The target is the SCP2 sterol-binding domain-containing protein from Amphritea sp.

Target sequence: MSDTQAMFEEMVGRFSSSAANGLDAVFQYKLDEGDAYFAAISEGDCTLGKGEHDDPSVVLLMDNQTFSEVLSGEANGMQAFMSGKIRAEGDIMLATRLETLFPVG

Starting minibinder, in which all mutations are made: SRKKLKKYKEKLKAGLEDLREIKKIYAETGEITPEIFKSLLKIIHIAFKDYKKQHKMVEKLREALKKGADDFLDELEKKAKEELKEVEKELN

Every structure and outcome here is computed, not measured, and each effect comes from comparing predicted interfaces.

## Trial 1

Q: Aspartate 18 becomes glutamate, and histidine 55 becomes isoleucine. Asp18, in binder helix 1, has no lasting target contact. His55, in helix 3, touches target Glu89 and hydrogen-bonds to the Gly90 backbone. Is this a predicted downgrade?

A: No, an upgrade, and it becomes the parent sequence for the next trial. Glu18 makes no lasting contact either, while Ile55 keeps Glu89 without the hydrogen bond. Nonpolar packing may suit this spot, though neither mutation is tested alone.

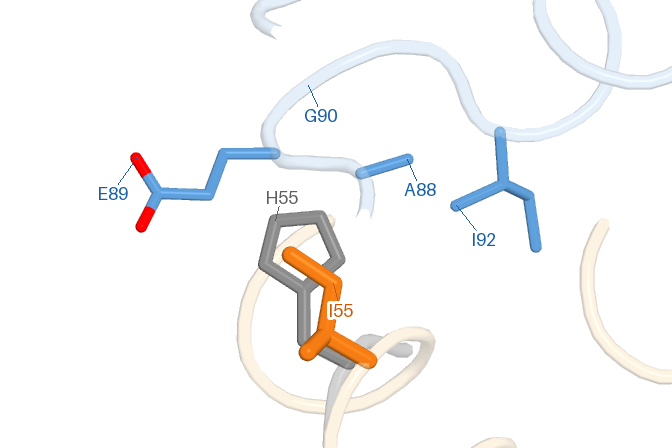
Histidine 55 to isoleucine near target Glu89 and Gly90, with the old side chain gray, the new one orange and target residues blue. In every panel, a dashed line is a polar contact in that particular model; only those that persist from model to model count as bonds in the text.

## Trial 2

Q: Phe37, in helix 2, rests against target Met78, Phe81 and Met82, and Leu65, in helix 3, also meets Met82. Briefly: phenylalanine 37 to leucine, leucine 65 to lysine, and predicted binding?

A: They impair it greatly, so the parent sequence stays. No reliable complex emerges. Shrinking one side chain and charging the other probably leaves this greasy patch poorly covered.

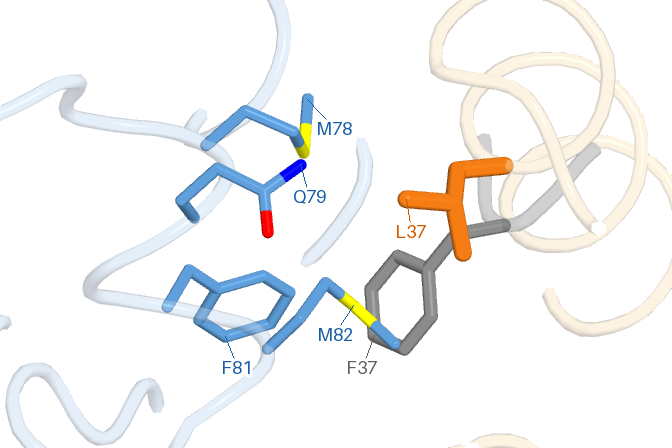
Phenylalanine 37 to leucine beside target Met78, Phe81 and Met82.

## Trial 3

Q: Arg62, in helix 3, hydrogen-bonds to the target backbone at Phe81, Met82 and Ile86 and touches Met82 and Gly84, while Leu65 touches Met82. Are arginine 62 to lysine and leucine 65 to valine enhancing, neutral or detrimental for predicted affinity?

A: Strongly detrimental, and both are dropped. Val65 still reaches Met82. Lys62 touches Phe81 but hydrogen-bonds only to Ile86, suggesting that charge alone cannot replace arginine's broad fan of donors.

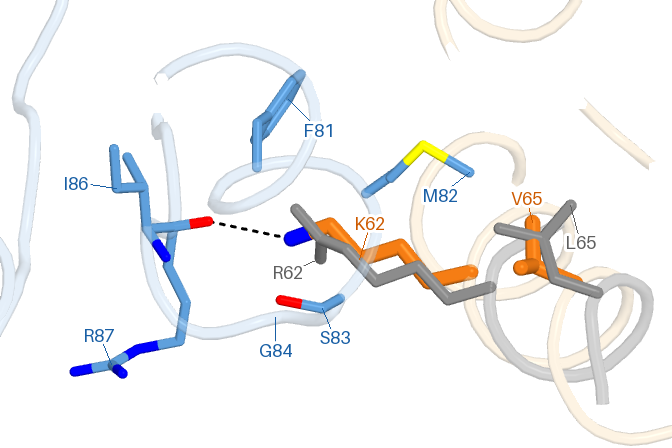
Arginine 62 to lysine and leucine 65 to valine by target Phe81, Met82 and Ile86.

## Trial 4

Q: Leu41, in helix 2, lies against target Phe81, and Tyr51, in helix 3, against Gly90 and Asp91. Would leucine 41 to phenylalanine with tyrosine 51 to arginine help or hurt the modelled interaction?

A: Hurt, badly, and the parent sequence stands. Phe41 adds target Ile92 and Thr96, but Arg51 retains only Gly90. The larger ring may crowd the interface, or tyrosine's flat face may be missed.

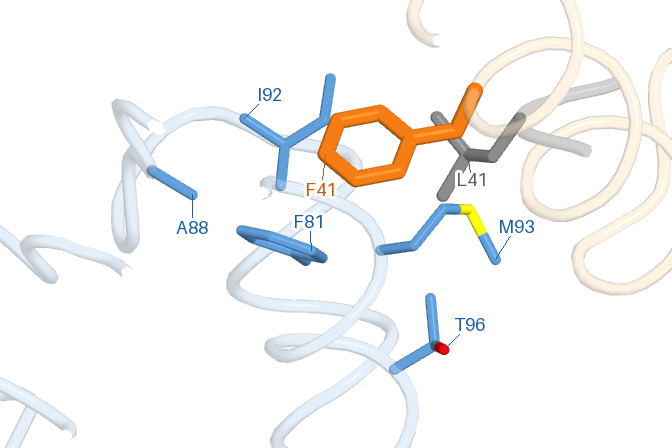
Leucine 41 to phenylalanine among target Phe81, Ile92 and Thr96.

## Trial 5

Q: Ile32, in a binder loop, grazes target Met82. Phe37 covers the Met78, Phe81 and Met82 patch, and Tyr51 meets Gly90 and Asp91. Is predicted binding weaker or stronger with isoleucine 32 to arginine, phenylalanine 37 to valine and tyrosine 51 to histidine?

A: Much weaker, and none is kept. The binder finds no convincing placement, plausibly because large aromatic side chains shrink at separate parts of the interface.

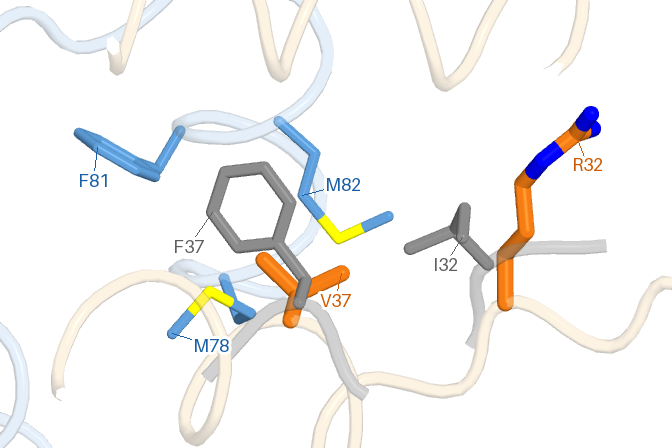
Phenylalanine 37 to valine and isoleucine 32 to arginine near target Met78, Phe81 and Met82.

## Trial 6

Q: Lys38, in helix 2, touches target Thr96, Val58, in helix 3, brushes Ile92, and Leu65 meets Met82. Do lysine 38 to asparagine, valine 58 to tryptophan and leucine 65 to methionine weaken or strengthen predicted binding?

A: They weaken it sharply and are discarded. The docking becomes uncertain. Tryptophan may be too bulky for valine's space, although the other mutations could contribute.

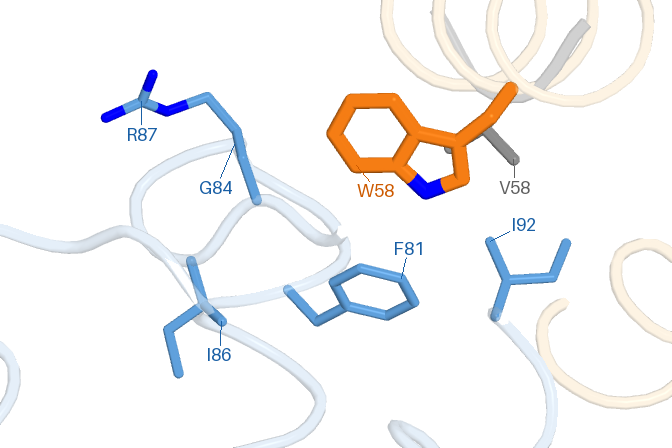
Valine 58 to tryptophan, laid onto the parent's pose, near target Phe81, Ile86 and Ile92.

## Trial 7

Q: Leu41 contacts target Phe81, and Ile55 contacts Glu89. Should leucine 41 to glutamate with isoleucine 55 to arginine be considered a predicted downgrade?

A: Yes, a large one, so the parent sequence remains. No dependable binding mode appears. Arginine could in principle pair with target Glu89, but burying glutamate against Phe81 would likely be costly.

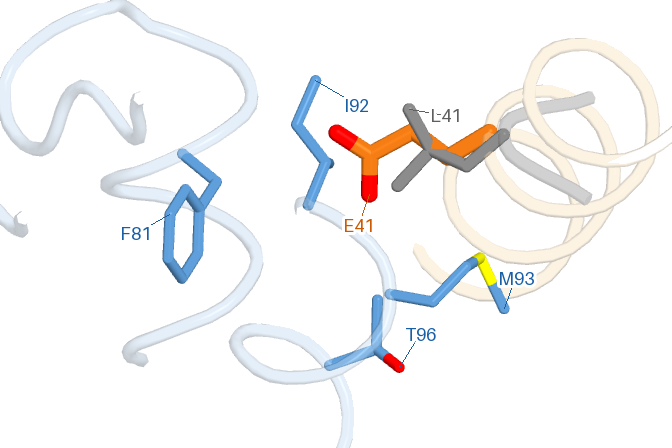
Leucine 41 to glutamate facing target Phe81 and Ile92.

## Trial 8

Q: With Leu41 on target Phe81 and Tyr51 on Gly90 and Asp91, what do leucine 41 to tryptophan and tyrosine 51 to alanine do to predicted binding?

A: They impair it severely and are set aside. Trp41 adds target Met78, Ile92, Ala95 and Thr96, and binder Pro34 and Lys38 also gain contacts, but Ala51 loses hold of the target. Extra contact apparently cannot offset an oversized ring, the missing tyrosine, or both.

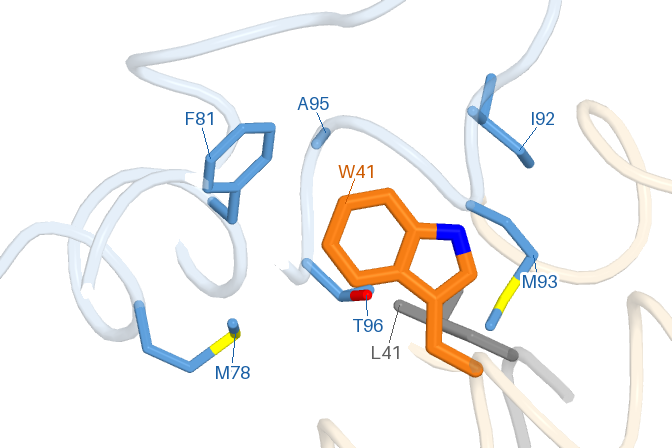
Leucine 41 to tryptophan among target Met78, Phe81, Ile92 and Thr96.

## Trial 9

Q: Phe37 and Leu41 share target Phe81, while Arg62 bonds to the nearby backbone. How would you classify the predicted effect of phenylalanine 37 to leucine, leucine 41 to alanine and arginine 62 to glutamate?

A: Highly detrimental, leaving the parent sequence unchanged. The complex has no trustworthy arrangement. Nonpolar bulk is lost, and glutamate cannot donate hydrogen bonds to backbone carbonyls, so several causes are likely.

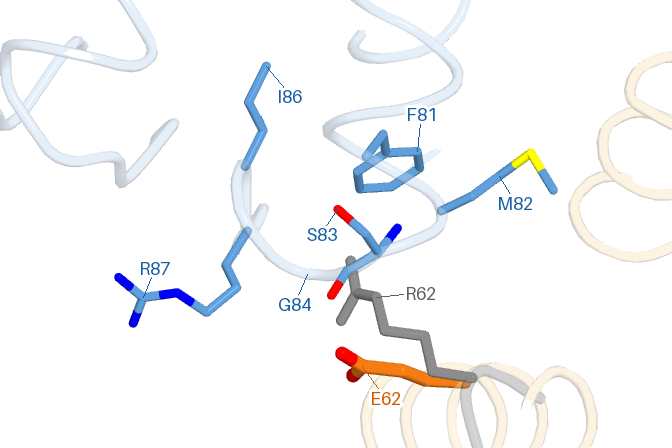
Arginine 62 to glutamate, laid onto the parent's pose, by target Phe81, Met82 and Ile86.

## Trial 10

Q: Phe37 and Leu41 again start on the patch around target Phe81, and Lys38 on Thr96. Would phenylalanine 37 to tyrosine, lysine 38 to arginine and leucine 41 to alanine help or hurt the predicted interaction?

A: Hurt, heavily, and none carries forward. No clear docking results. The first two mutations are conservative, but alanine probably leaves a gap, and tyrosine's hydroxyl may sit poorly in nonpolar surroundings.

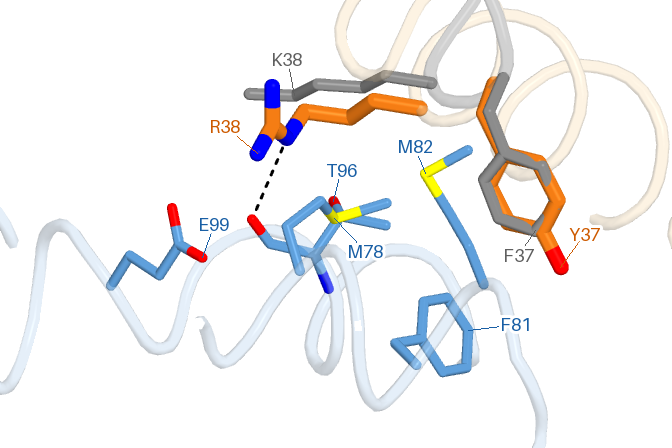
Phenylalanine 37 to tyrosine and lysine 38 to arginine near target Phe81, Met82 and Thr96.

## Trial 11

Q: In helix 2, Pro34 touches target Met82 and His45 touches Met93. Weaker or stronger in the prediction: the binder with proline 34 to leucine and histidine 45 to aspartate?

A: Stronger, making this the new parent sequence. Leu34 spans target Met78, Gln79 and Met82, and binder Lys38 shifts from Thr96 to Met78. Asp45 keeps Met93 but sits near the like-charged target Asp91, so leucine's wider nonpolar reach seems the likelier benefit.

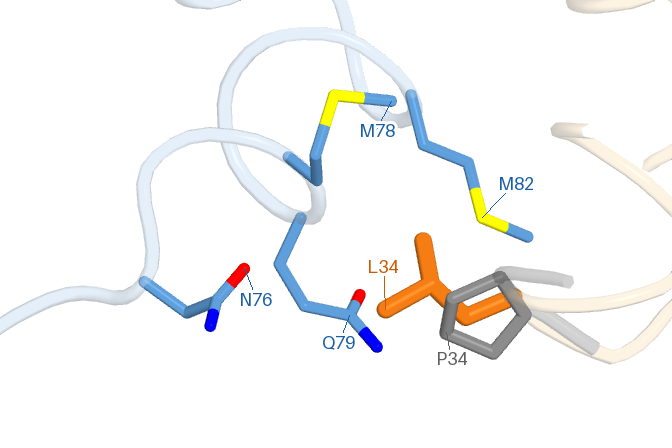
Proline 34 to leucine against target Met78, Gln79 and Met82.

## Trial 12

Q: Leu34 covers target Met78, Gln79 and Met82, Lys42 in helix 2 skims Met93, and Ile55 meets Glu89. Do leucine 34 to glutamine, lysine 42 to glutamate and isoleucine 55 to phenylalanine weaken or strengthen modelled binding?

A: They weaken it and are not kept. Gln34 loses target Gln79, although Glu42 settles against Met93 and Phe55 adds Ala88. A polar amide may be a poorer partner than leucine for the methionines.

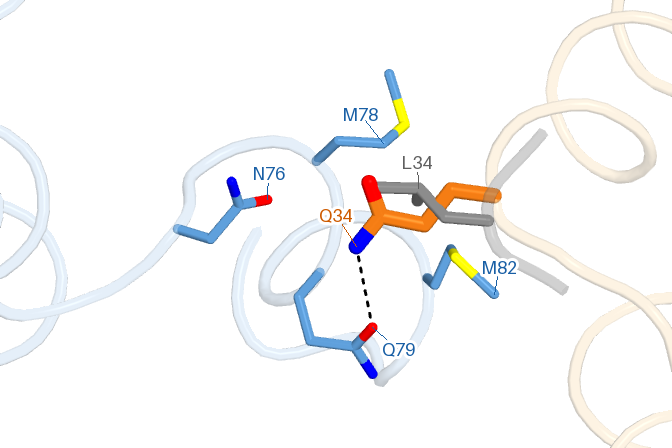
Leucine 34 to glutamine beside target Met78, Gln79 and Met82.

## Trial 13

Q: Lys38 now touches target Met78 and forms a salt bridge with Glu99. Tyr8, in helix 1, and Lys67, in helix 3, have no lasting target contact. Do tyrosine 8 to arginine, lysine 38 to glutamine and lysine 67 to aspartate make a predicted downgrade?

A: No, an upgrade, and all join the parent sequence. Gln38 keeps Met78 without the salt bridge, while Arg8 and Asp67 remain off the interface. Binder Ile44 and Gln54 gain target Met93, Tyr51 hydrogen-bonds to Asp91, and Phe37 loses Met78. A small reseating of the binder may explain the gain.

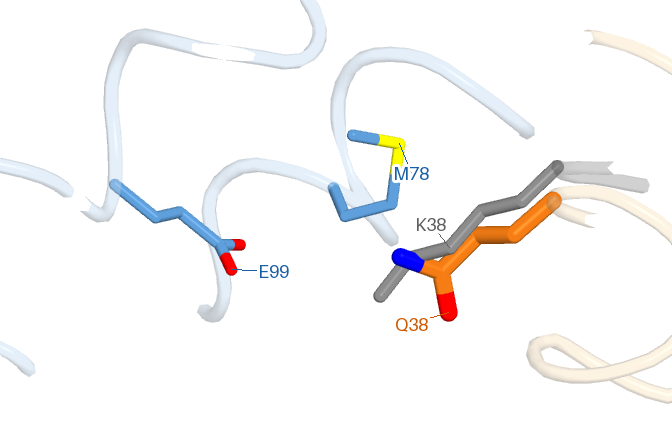
Lysine 38 to glutamine near target Met78 and Glu99.

## Trial 14

Q: In helix 3, Gln54 contacts target Met93, and Ile55 contacts Glu89 and Ile92. Briefly: glutamine 54 to methionine, isoleucine 55 to glycine, and predicted binding?

A: They impair it, so the parent sequence holds. Both new residues merely graze target Ile92, binder Ile44 leaves Met93, and Tyr51 loses its hydrogen bond. Glycine removes packing and may loosen the helix.

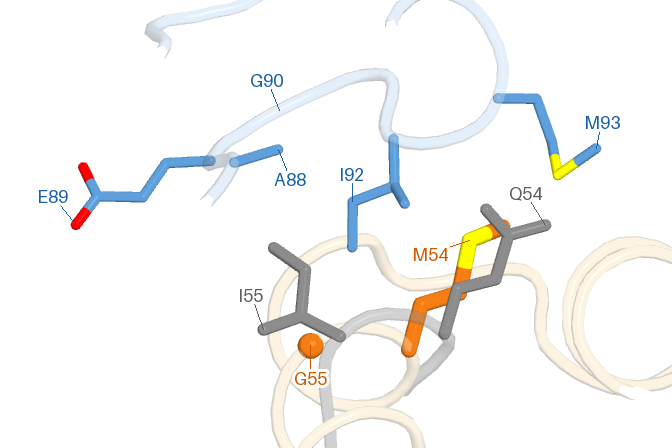
Isoleucine 55 to glycine and glutamine 54 to methionine near target Glu89, Ile92 and Met93.

## Trial 15

Q: Ile32 brushes target Met82, Leu65 rests on it, and Arg62 bonds to the backbone of Phe81, Met82 and Ile86. Are isoleucine 32 to valine, arginine 62 to glutamate and leucine 65 to methionine enhancing, neutral or detrimental for computed affinity?

A: Very detrimental, and all are dropped. No credible complex forms. The other swaps are chemically mild, making the loss of arginine's hydrogen bonds the main suspect.

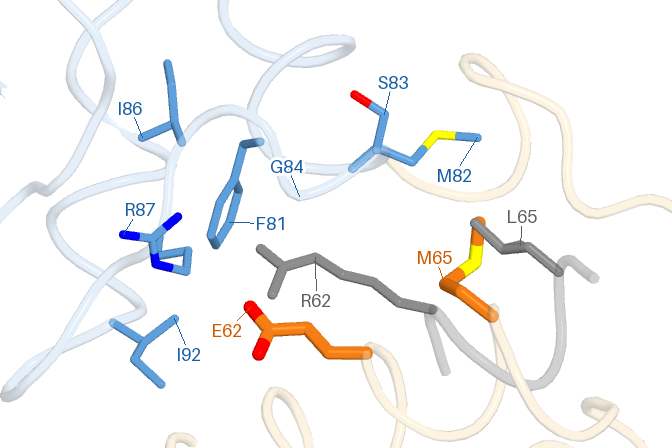
Arginine 62 to glutamate and leucine 65 to methionine by target Phe81, Met82 and Ile86.

## Trial 16

Q: Leu41 sits on target Phe81, and Leu65 on Met82. Would leucine 41 to phenylalanine with leucine 65 to proline help or hurt predicted binding?

A: Hurt, by a wide margin, so neither stays. Phe41 adds target Ile92, Met93 and Thr96, but binder Ile44 and Gln54 lose Met93, and Pro65 lets go of Met82. The ring may displace its neighbours, while proline likely distorts helix 3.

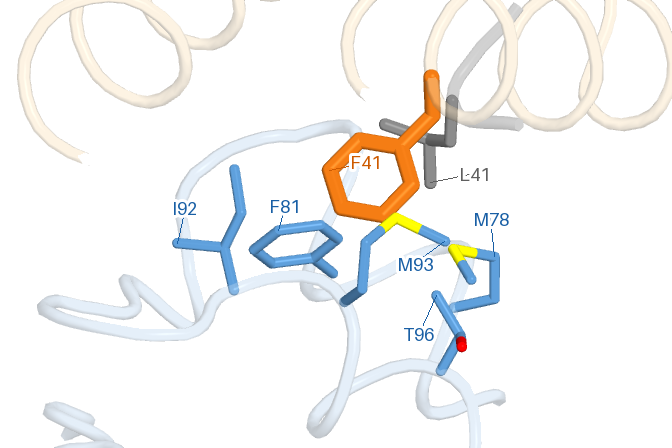
Leucine 41 to phenylalanine among target Phe81, Ile92, Met93 and Thr96.

## Trial 17

Q: Leu34 covers target Met78 and Met82, Ile44 in helix 2 meets Met93, and Arg62 holds the target backbone. Is binding expected to be weaker or stronger with leucine 34 to lysine, isoleucine 44 to methionine and arginine 62 to phenylalanine?

A: Far weaker, and the parent sequence is retained. The binder's position becomes unreliable, probably because phenylalanine cannot supply arginine's hydrogen bonds and lysine brings charge to the methionines.

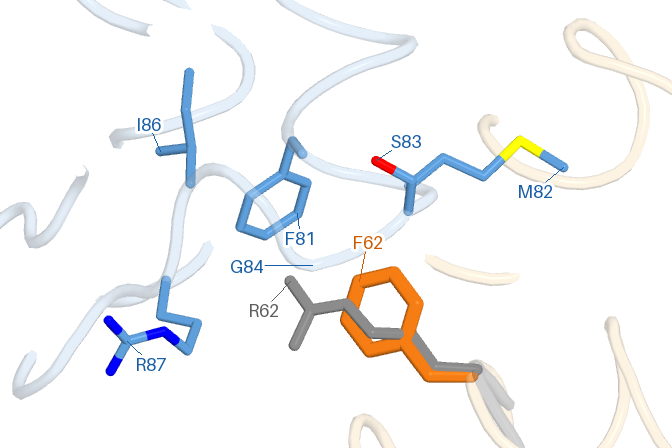
Arginine 62 to phenylalanine, laid onto the parent's pose, by target Phe81, Met82 and Ile86.

## Trial 18

Q: Asp45 touches target Met93, while Tyr51 lies over Gly90 and Asp91, hydrogen-bonding to the latter. Do aspartate 45 to tyrosine and tyrosine 51 to isoleucine weaken or strengthen predicted binding?

A: They weaken it greatly and are discarded. Tyr45 keeps target Met93 and binder Lys42 gains it, but Ile51 retains only Gly90. Binder Ile44 and Gln54 lose Met93, and Ile55 loses Ile92. Tyrosine's ring and hydroxyl at position 51 may help seat this whole region.

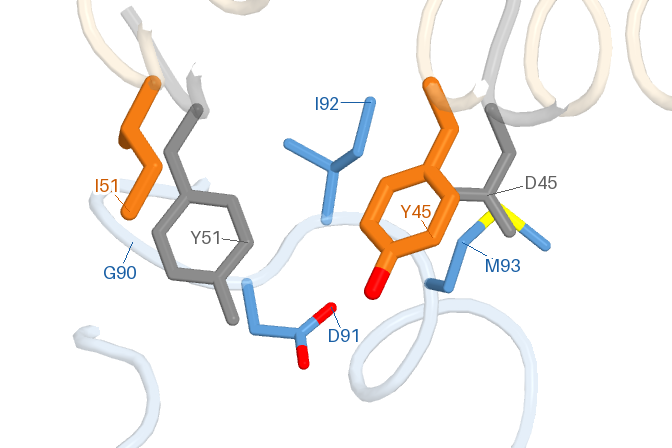
Tyrosine 51 to isoleucine and aspartate 45 to tyrosine near target Gly90, Asp91 and Met93.

## The resulting design

The best design combines the mutations of trials 1, 11 and 13. It is predicted to bind far better than the start, with a confidently modelled interface.

Final sequence: SRKKLKKRKEKLKAGLEELREIKKIYAETGEITLEIFQSLLKIIDIAFKDYKKQIKMVEKLREALKDGADDFLDELEKKAKEELKEVEKELN

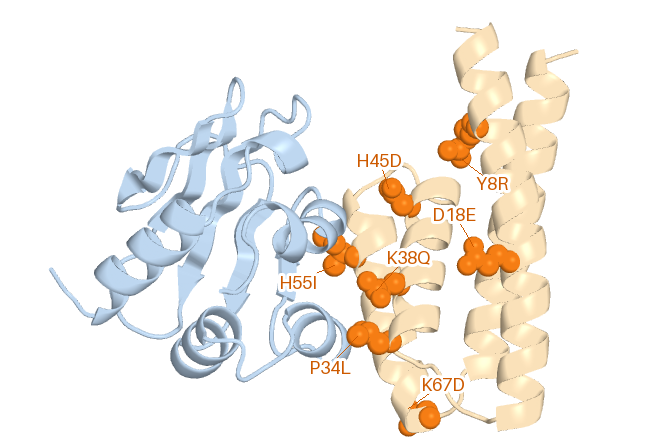
The whole final complex, with the target pale blue, the binder pale orange and side chains that differ from the start as orange spheres.

## What the target wants

Because mutations always come in groups, preferences at single positions are inferences. The predictions favor nonpolar cover for the target's helical Met78, Phe81 and Met82, supplied by binder Leu34, Phe37, Leu41 and Leu65. They also favor Arg62 for hydrogen bonds to the target backbone at Phe81, Met82 and Ile86, and Tyr51 for packing over the Gly90–Asp91 loop and bonding to Asp91.

Medium-sized aliphatic side chains, binder Ile55 and Val58, suit target Ile92, while binder Ile44, Asp45 and Gln54 surround target Met93. Glutamine serves at binder position 38, where a salt bridge appears dispensable.

The predictions argue against replacing binder Phe37, Tyr51 or Arg62, placing polar or charged groups at 34, 41 or 65, and putting glycine or proline within helix 3. They also disfavor resizing Leu41: bigger rings there touch more of the target, yet every design carrying one fares far worse.